# Minibinder variants against a Geoalkalibacter lipoprotein

Target, a lipoprotein from Geoalkalibacter: MKKSCLLLVLAFFTLSLACTERQDVAPEQVLEETENIRQVAMFEDQQGSRIVAFEFAPGVSAEKIRDHAESLRHVEGRLLGAYFFEEGSRSIPPNILRRSLAIMNAVDLLYDTPEVDKWHFAFMRPFAGESRFVDCVENPQDALCRKGD

Starting binder: QLGGATKKDVKTGLKFFKKFYGGRVDKEVYDVGAELLKELIEAMEKGKLTEEKAEKLFDKAFKKLDKLEDSNDPDDVDKVRKMIEQLKKLVLGQ

Predicted structure:
Amino acid sequence: MKKSCLLLVLAFFTLSLACTERQDVAPEQVLEETENIRQVAMFEDQQGSRIVAFEFAPGVSAEKIRDHAESLRHVEGRLLGAYFFEEGSRSIPPNILRRSLAIMNAVDLLYDTPEVDKWHFAFMRPFAGESRFVDCVENPQDALCRKGD
Amino acid sequence: QLGGATKKDVKTGLKFFKKFYGGRVDKEVYDVGAELLKELIEAMEKGKLTEEKAEKLFDKAFKKLDKLEDSNDPDDVDKVRKMIEQLKKLVLGQ
Repeated sequence: MKKSCLLLVLAFFTLSLACTERQDVAPEQVLEETENIRQVAMFEDQQGSRIVAFEFAPGVSAEKIRDHAESLRHVEGRLLGAYFFEEGSRSIPPNILRRSLAIMNAVDLLYDTPEVDKWHFAFMRPFAGESRFVDCVENPQDALCRKGD
Repeated sequence: QLGGATKKDVKTGLKFFKKFYGGRVDKEVYDVGAELLKELIEAMEKGKLTEEKAEKLFDKAFKKLDKLEDSNDPDDVDKVRKMIEQLKKLVLGQ
């Protein structure tokens, strides 16, 4: 193969990488966080169902966590699951959650991945039924809190 | 598709119901919800889900729950009834 062919391939590679990297804009990357409650992972499907994970700093009250959860963006009739981990927990890695193909895959990854620590609080607006906020330390047997079950 | 809920939406609902209600409510009460969701999916797959058929399926499910109230945990019956009520709104576009 001639040297000129190699140079052409190399130039093509660099242009493709630069163009691809600069065009990755997601308008839904607005984070729903406060100074002491940081968003660490999210998956949203095309219908507006989503799972979102937060870490909260030591000393943040349950009332502030509940208020934060209840303020989250939500599409009526679609699932919203918000899971609150103490700072320093092994929460779900954002790249794994983003690779989910459907909302129930994201739920299964969160609940069934043994390397994910148990969250302290859970909030859910289900597809159908009433929304619920649960302290999983005080109520470890609640359905929203039972990893691996 | 009657009211905007697709077959995929109802199938996703069945997966959710199994995960969060299975083993968590009295079995007879769970079975009402699971049977309804499966009947809706079957009717949708066969192209037979009309407004009349859907209304009949929901009415059957509500009647079954009413019969279970005295022999099951009332909180479990209420949870599944509320779920079915909201599912009906999604399926029928109400």

All structures and binding effects here are computed predictions, untested by experiment.

## D9S

Problem: What happens when Asp9, in the binder's first helix, becomes serine?

Solution: Predicted affinity decreases sharply, so the starting design remains the running best. Asp9 forms a salt bridge with target Arg78, which a short, neutral serine cannot reproduce. That loss may be the cause, though the variant cannot be placed reliably on the target.

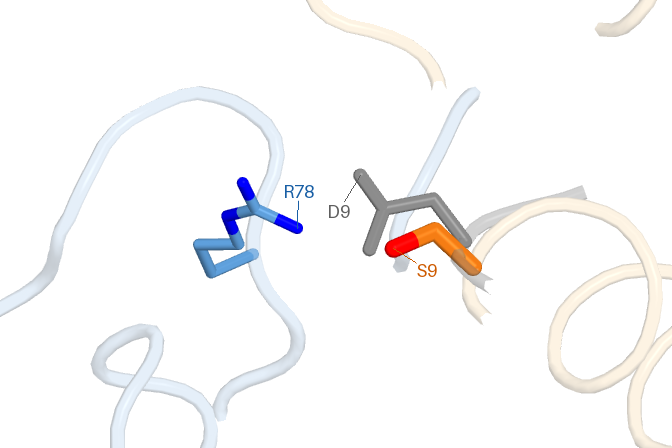
D9S laid onto the earlier pose, with the old side chain gray, the new one orange and target Arg78 blue. Only one of the repeated predictions is pictured each time, with dashes for its possible hydrogen bonds; a bond that most other predictions lack is treated as absent in the text.

## K19W

Problem: How does tryptophan fare in place of Lys19, farther along that helix?

Solution: The mutation is expected to hurt badly and is dropped. Lys19 rests against target Met104, Val107 and Tyr111 while pairing with Asp108 and Asp112. Tryptophan removes the charge and adds a rigid ring. Either could matter, but the new pose is uncertain.

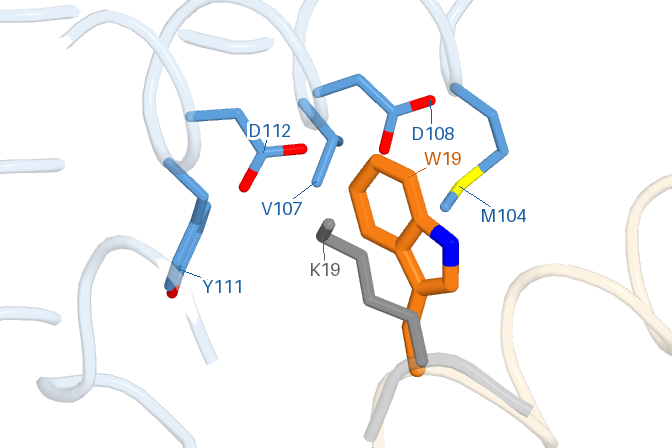
K19W laid onto the earlier pose, beside target Met104, Val107, Asp108, Tyr111 and Asp112.

## T12Y

Problem: What does tyrosine do at the binder's Thr12, also in helix 1?

Solution: It greatly decreases predicted affinity, and Thr12 stays. Threonine lies against target Phe127, where a large ring may not fit. Without a dependable pose, crowding is only a guess.

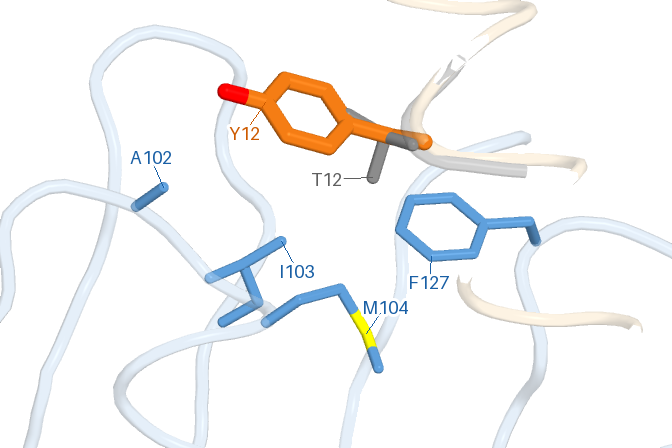
T12Y laid onto the earlier pose, near target Ala102, Ile103, Met104 and Phe127.

## T12V

Problem: What if Thr12 becomes valine?

Solution: Predicted affinity again decreases steeply, and the variant is set aside. Valine is about threonine's size, so bulk beside target Phe127 cannot explain both results. Threonine's hydroxyl may matter, but this pose is also unresolved and the contacts offer no explanation.

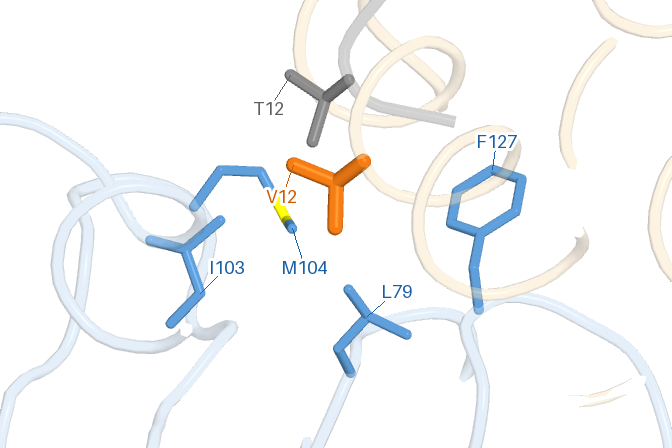
T12V with target Leu79, Ile103, Met104 and Phe127.

## G13Q

Problem: What follows from replacing Gly13 in binder helix 1 with glutamine?

Solution: Predicted affinity increases greatly, making this variant the running best. Glycine has no lasting contact, whereas glutamine lies against target Phe127 and Ala128 and hydrogen-bonds to the Ala128 backbone. Binder Met83 and Leu87 also meet this loop, at Gly129 and Ala128 respectively, and binder Lys8 gains a hydrogen bond to target Gln47. Glutamine probably secures the loop by reaching its exposed backbone, and it may also steady the helix better than flexible glycine.

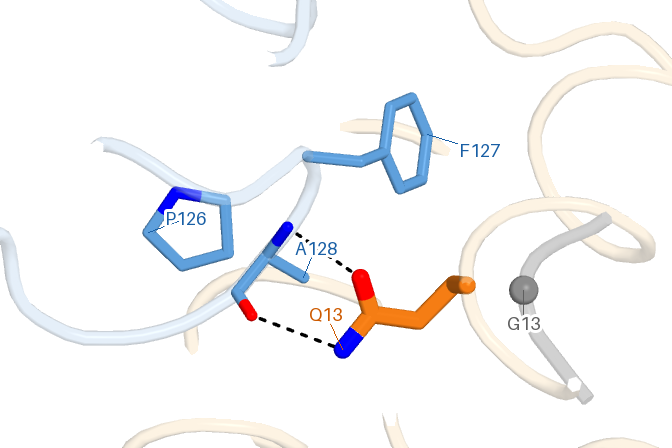
G13Q with target Pro126, Phe127 and Ala128.

## Q13S

Problem: How does serine compare with the new Gln13?

Solution: Serine is expected to hurt considerably, so Gln13 is kept. It only grazes target Phe127 and gives up both the packing and the hydrogen bond with Ala128. Binder Lys82 also loses its salt bridge to target Glu130. A polar group seems insufficient without glutamine's reach.

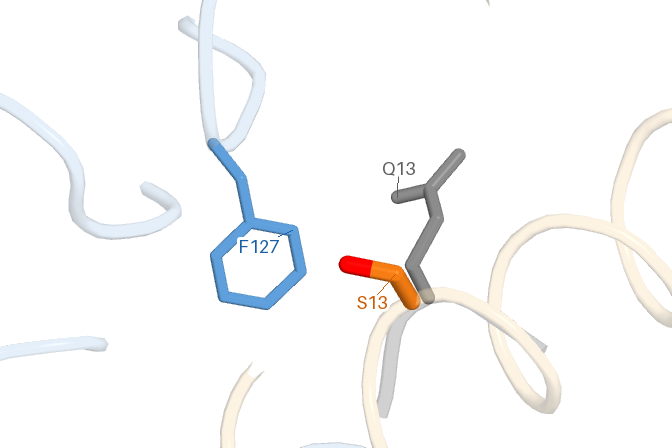
Q13S beside target Phe127, with the old binder laid onto the new pose.

## F16I

Problem: What is the effect of isoleucine at Phe16 in binder helix 1?

Solution: A large decrease in predicted affinity rules it out. Phe16 touches target Leu79, Met104, Met124 and Pro126, and isoleucine keeps all but Met104. Binder Lys19 also slips off target Met104 and Val107. Despite gains elsewhere, a branched side chain apparently covers this hydrophobic patch less well than a flat ring.

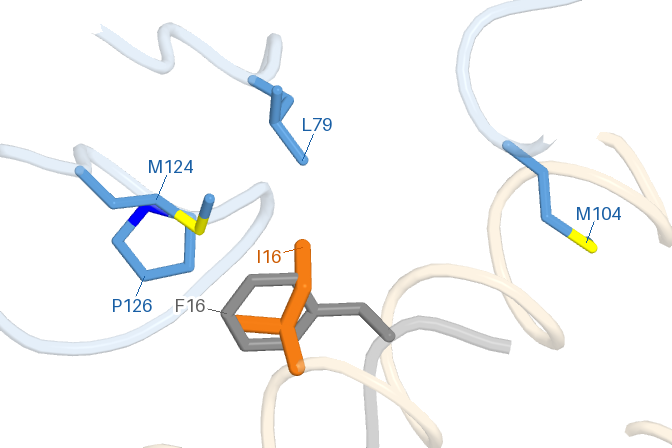
F16I with target Leu79, Met104, Met124 and Pro126.

## F20Y

Problem: Binder Phe20, late in helix 1, becomes tyrosine. What does the added hydroxyl do?

Solution: Predicted affinity decreases markedly, and the running best stands. Phe20 sits against target Val107, Tyr111, Ala143 and Leu144. Tyrosine retains only Leu144 of these and meets Arg132 instead. The cost of burying a hydroxyl may push the ring off its nonpolar site.

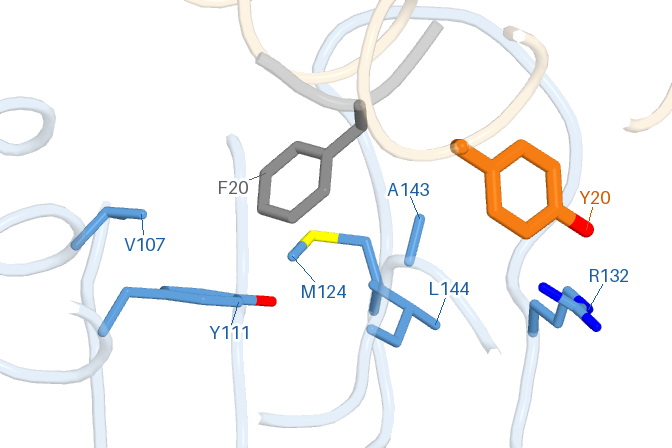
F20Y with target Val107, Tyr111, Met124, Arg132, Ala143 and Leu144.

## K53V

Problem: What happens when Lys53 in binder helix 3 becomes valine?

Solution: Predicted affinity is essentially unchanged, and the mutation is not adopted. Neither residue makes persistent contact with the target, which probably explains the indifference.

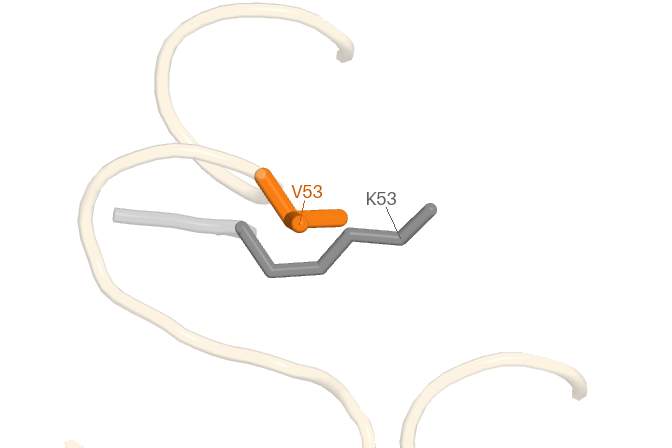
K53V, with no target residue close enough to draw.

## K82N

Problem: How does asparagine fare at Lys82 in binder helix 4?

Solution: Predicted affinity holds about level, and Lys82 stays. Lysine lies against target Glu130 and forms a salt bridge with it, while asparagine scarcely reaches it. The bridge may be worth little, or a new contact between binder Gln86 and target Gly129 may compensate.

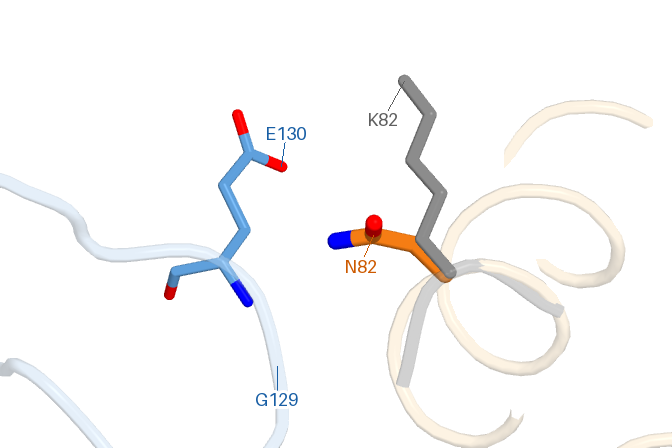
K82N with target Gly129 and Glu130.

## K8D

Problem: Aspartate reverses the charge of Lys8 in binder helix 1. With what result?

Solution: The mutation is expected to help, and it joins G13Q in the running best. Lys8 hydrogen-bonds to target Gln47, whereas Asp8 rests against Met104 in a shifted pose. The backbone of binder Gly4 now hydrogen-bonds to target Arg78, and binder Lys11 reaches target Met104 as Lys15 and Phe16 leave it. The benefit likely comes from this wider rearrangement, even though binder Asp9 ends up near the like-charged target Asp45.

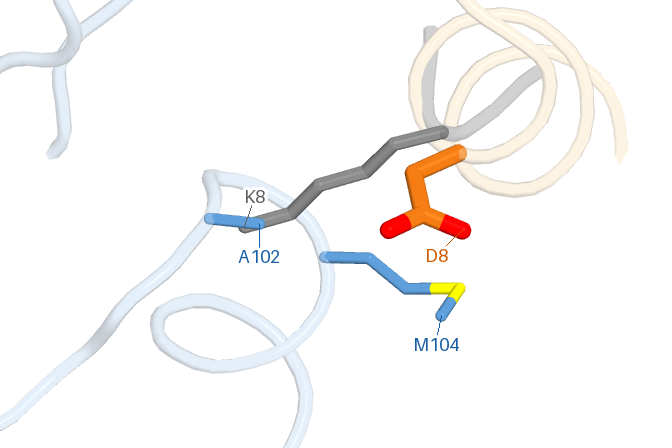
K8D beside target Ala102 and Met104, with the old binder laid onto the new pose.

## F16L

Problem: In this new background, what does leucine do at binder Phe16?

Solution: Predicted affinity decreases, so Phe16 remains. The ring now spans target Leu79, Val107, Tyr111, Met124 and Leu144. Leucine keeps Leu79 and Met124 and adds Pro126, but loses the rest. Hydrophobic character alone does not appear to replace the ring's breadth.

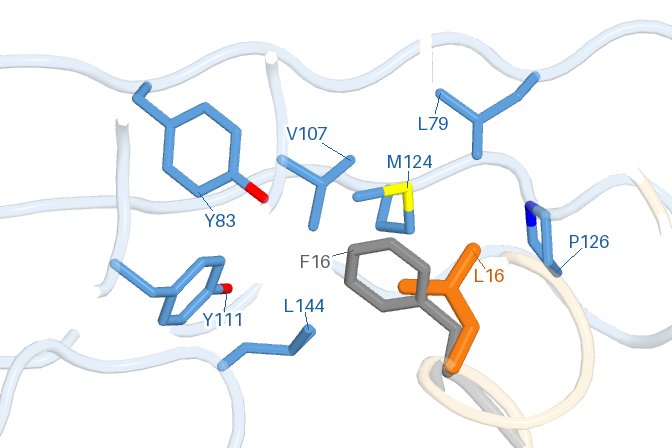
F16L among target residues including Leu79, Val107, Tyr111, Met124 and Pro126.

## K11D

Problem: What comes of changing Lys11 in binder helix 1 to aspartate?

Solution: This reversal is expected to hurt greatly and is discarded. Lys11 leans on target Met104, but Asp11 finds no stable partner. The pose shifts, separating binder Gly4 from target Arg78 and binder Asp8 from target Met104. Lysine's long hydrocarbon stem probably suits methionine, and another acid near binder Asp8 and Asp9 may add repulsion.

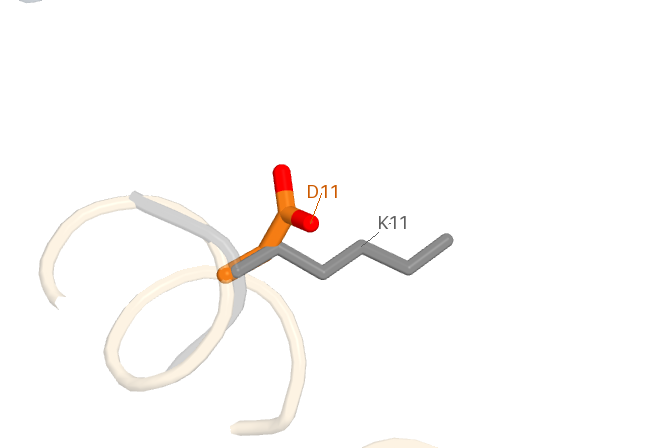
K11D with the old binder laid onto the new pose and no target residue near enough to draw.

## F16S

Problem: How does the binder respond to serine at Phe16?

Solution: Predicted affinity decreases heavily, leaving the running best in place. Serine merely brushes target Leu79, Met124 and Pro126, and the ring's contacts with Val107, Tyr111 and Leu144 vanish. A small polar group presumably leaves this greasy surface poorly covered.

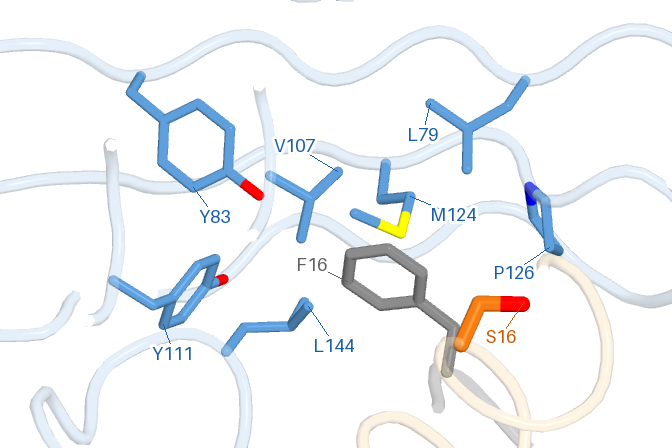
F16S among target residues including Leu79, Tyr111, Met124 and Pro126.

## F16V

Problem: What about valine at binder Phe16?

Solution: Valine is expected to hurt and is not kept. Of the ring's target partners, only Met124 remains, and binder Lys15 loses target Val107. Reduced hydrophobic coverage is again a plausible cause.

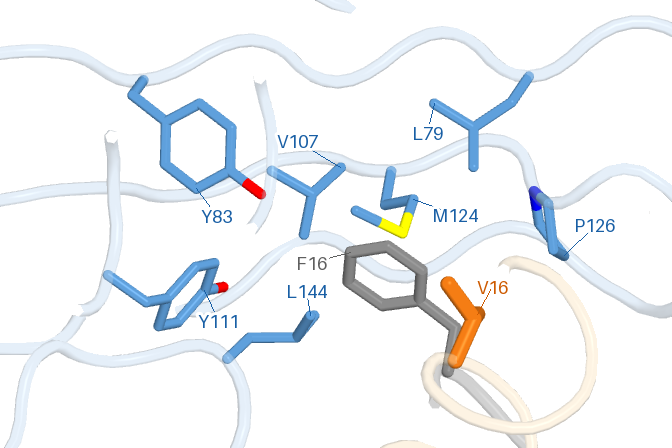
F16V among target residues including Leu79, Val107, Met124 and Leu144.

## F20R

Problem: What happens when binder Phe20 becomes arginine?

Solution: Predicted affinity decreases sharply, and the variant is dropped. In the current pose, Phe20 contacts target Met124, Pro126, Ser131, Arg132 and Leu144. Arginine gains a hydrogen bond to the target's Glu130 backbone but packs only against Arg132, bringing positive charges together. Repulsion and lost nonpolar contact probably outweigh the new bond.

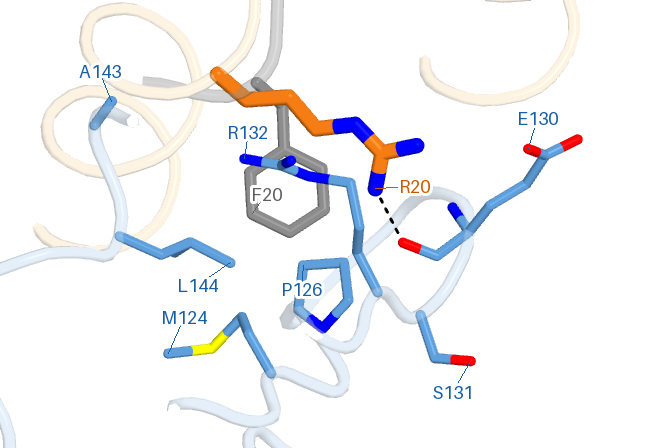
F20R among target residues including Met124, Glu130, Arg132 and Leu144.

## F16M

Problem: How does methionine compare with binder Phe16?

Solution: It is expected to hurt substantially, so phenylalanine is retained. Methionine holds target Leu79 and Met124 but loses Val107, Tyr111 and Leu144. Its flexibility may carry a cost, though the contacts do not explain why it suffers more than the smaller valine.

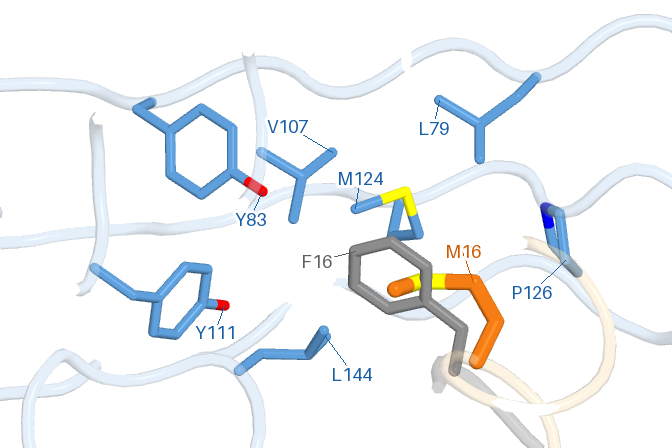
F16M among target residues including Leu79, Val107, Tyr111, Met124 and Leu144.

## F20L

Problem: What is the effect of leucine at binder Phe20?

Solution: Predicted affinity increases, and the variant becomes the running best. Leucine preserves the contacts with target Met124, Pro126, Arg132 and Leu144, giving up only Ser131. Binder Tyr21 gains a hydrogen bond to the target's Glu130 backbone, and binder Arg24 settles against target Arg132. A smaller side chain that is still nonpolar may let these neighbors approach.

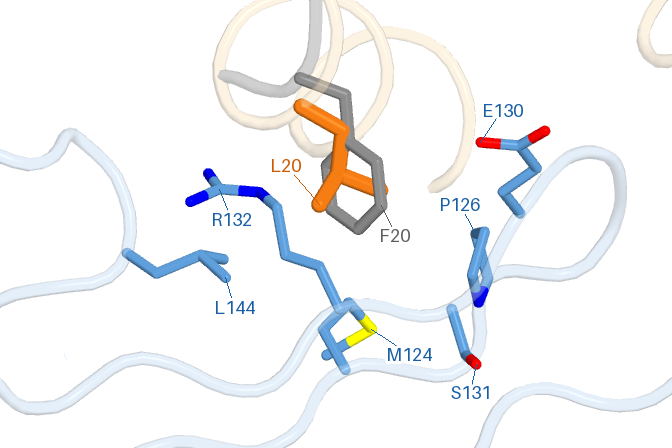
F20L with target Met124, Pro126, Glu130, Ser131, Arg132 and Leu144.

## K8D/G13Q/F20L

The best design overall carries K8D/G13Q/F20L. Its predicted affinity is far above that of the start, and its interface is modeled with confidence.

Final binder: QLGGATKDDVKTQLKFFKKLYGGRVDKEVYDVGAELLKELIEAMEKGKLTEEKAEKLFDKAFKKLDKLEDSNDPDDVDKVRKMIEQLKKLVLGQ

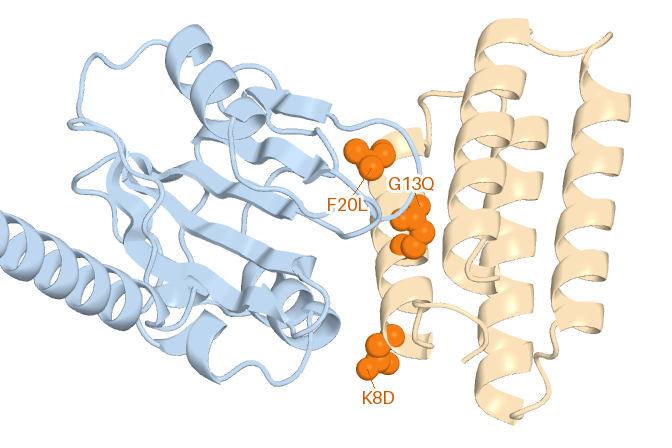
The final complex, with the target pale blue, the binder pale orange and the K8D/G13Q/F20L side chains as orange spheres.

The predictions favor an interface carried by binder helix 1 around a nonpolar center. Position 16 prefers phenylalanine, whose ring spans target Leu79, Val107, Tyr111, Met124 and Leu144, while position 20 does best with leucine. Position 13 favors glutamine, long enough to hydrogen-bond to the target backbone at Phe127 and Ala128. Binder Met83, Gln86 and Leu90 support the same loop from helix 4.

Around this center, the favored binder has aspartate at position 8, Asp9 paired with target Arg78, Lys11 against target Met104, Thr12 against target Phe127, and lysine at position 19. The mutations tried at positions 53 and 82 matter little.

The predictions argue against glycine or serine at binder position 13, nonaromatic replacements for Phe16, and polar or charged groups at position 20. They also disfavor serine at 9, aspartate at 11, tyrosine or valine at 12, and tryptophan at 19.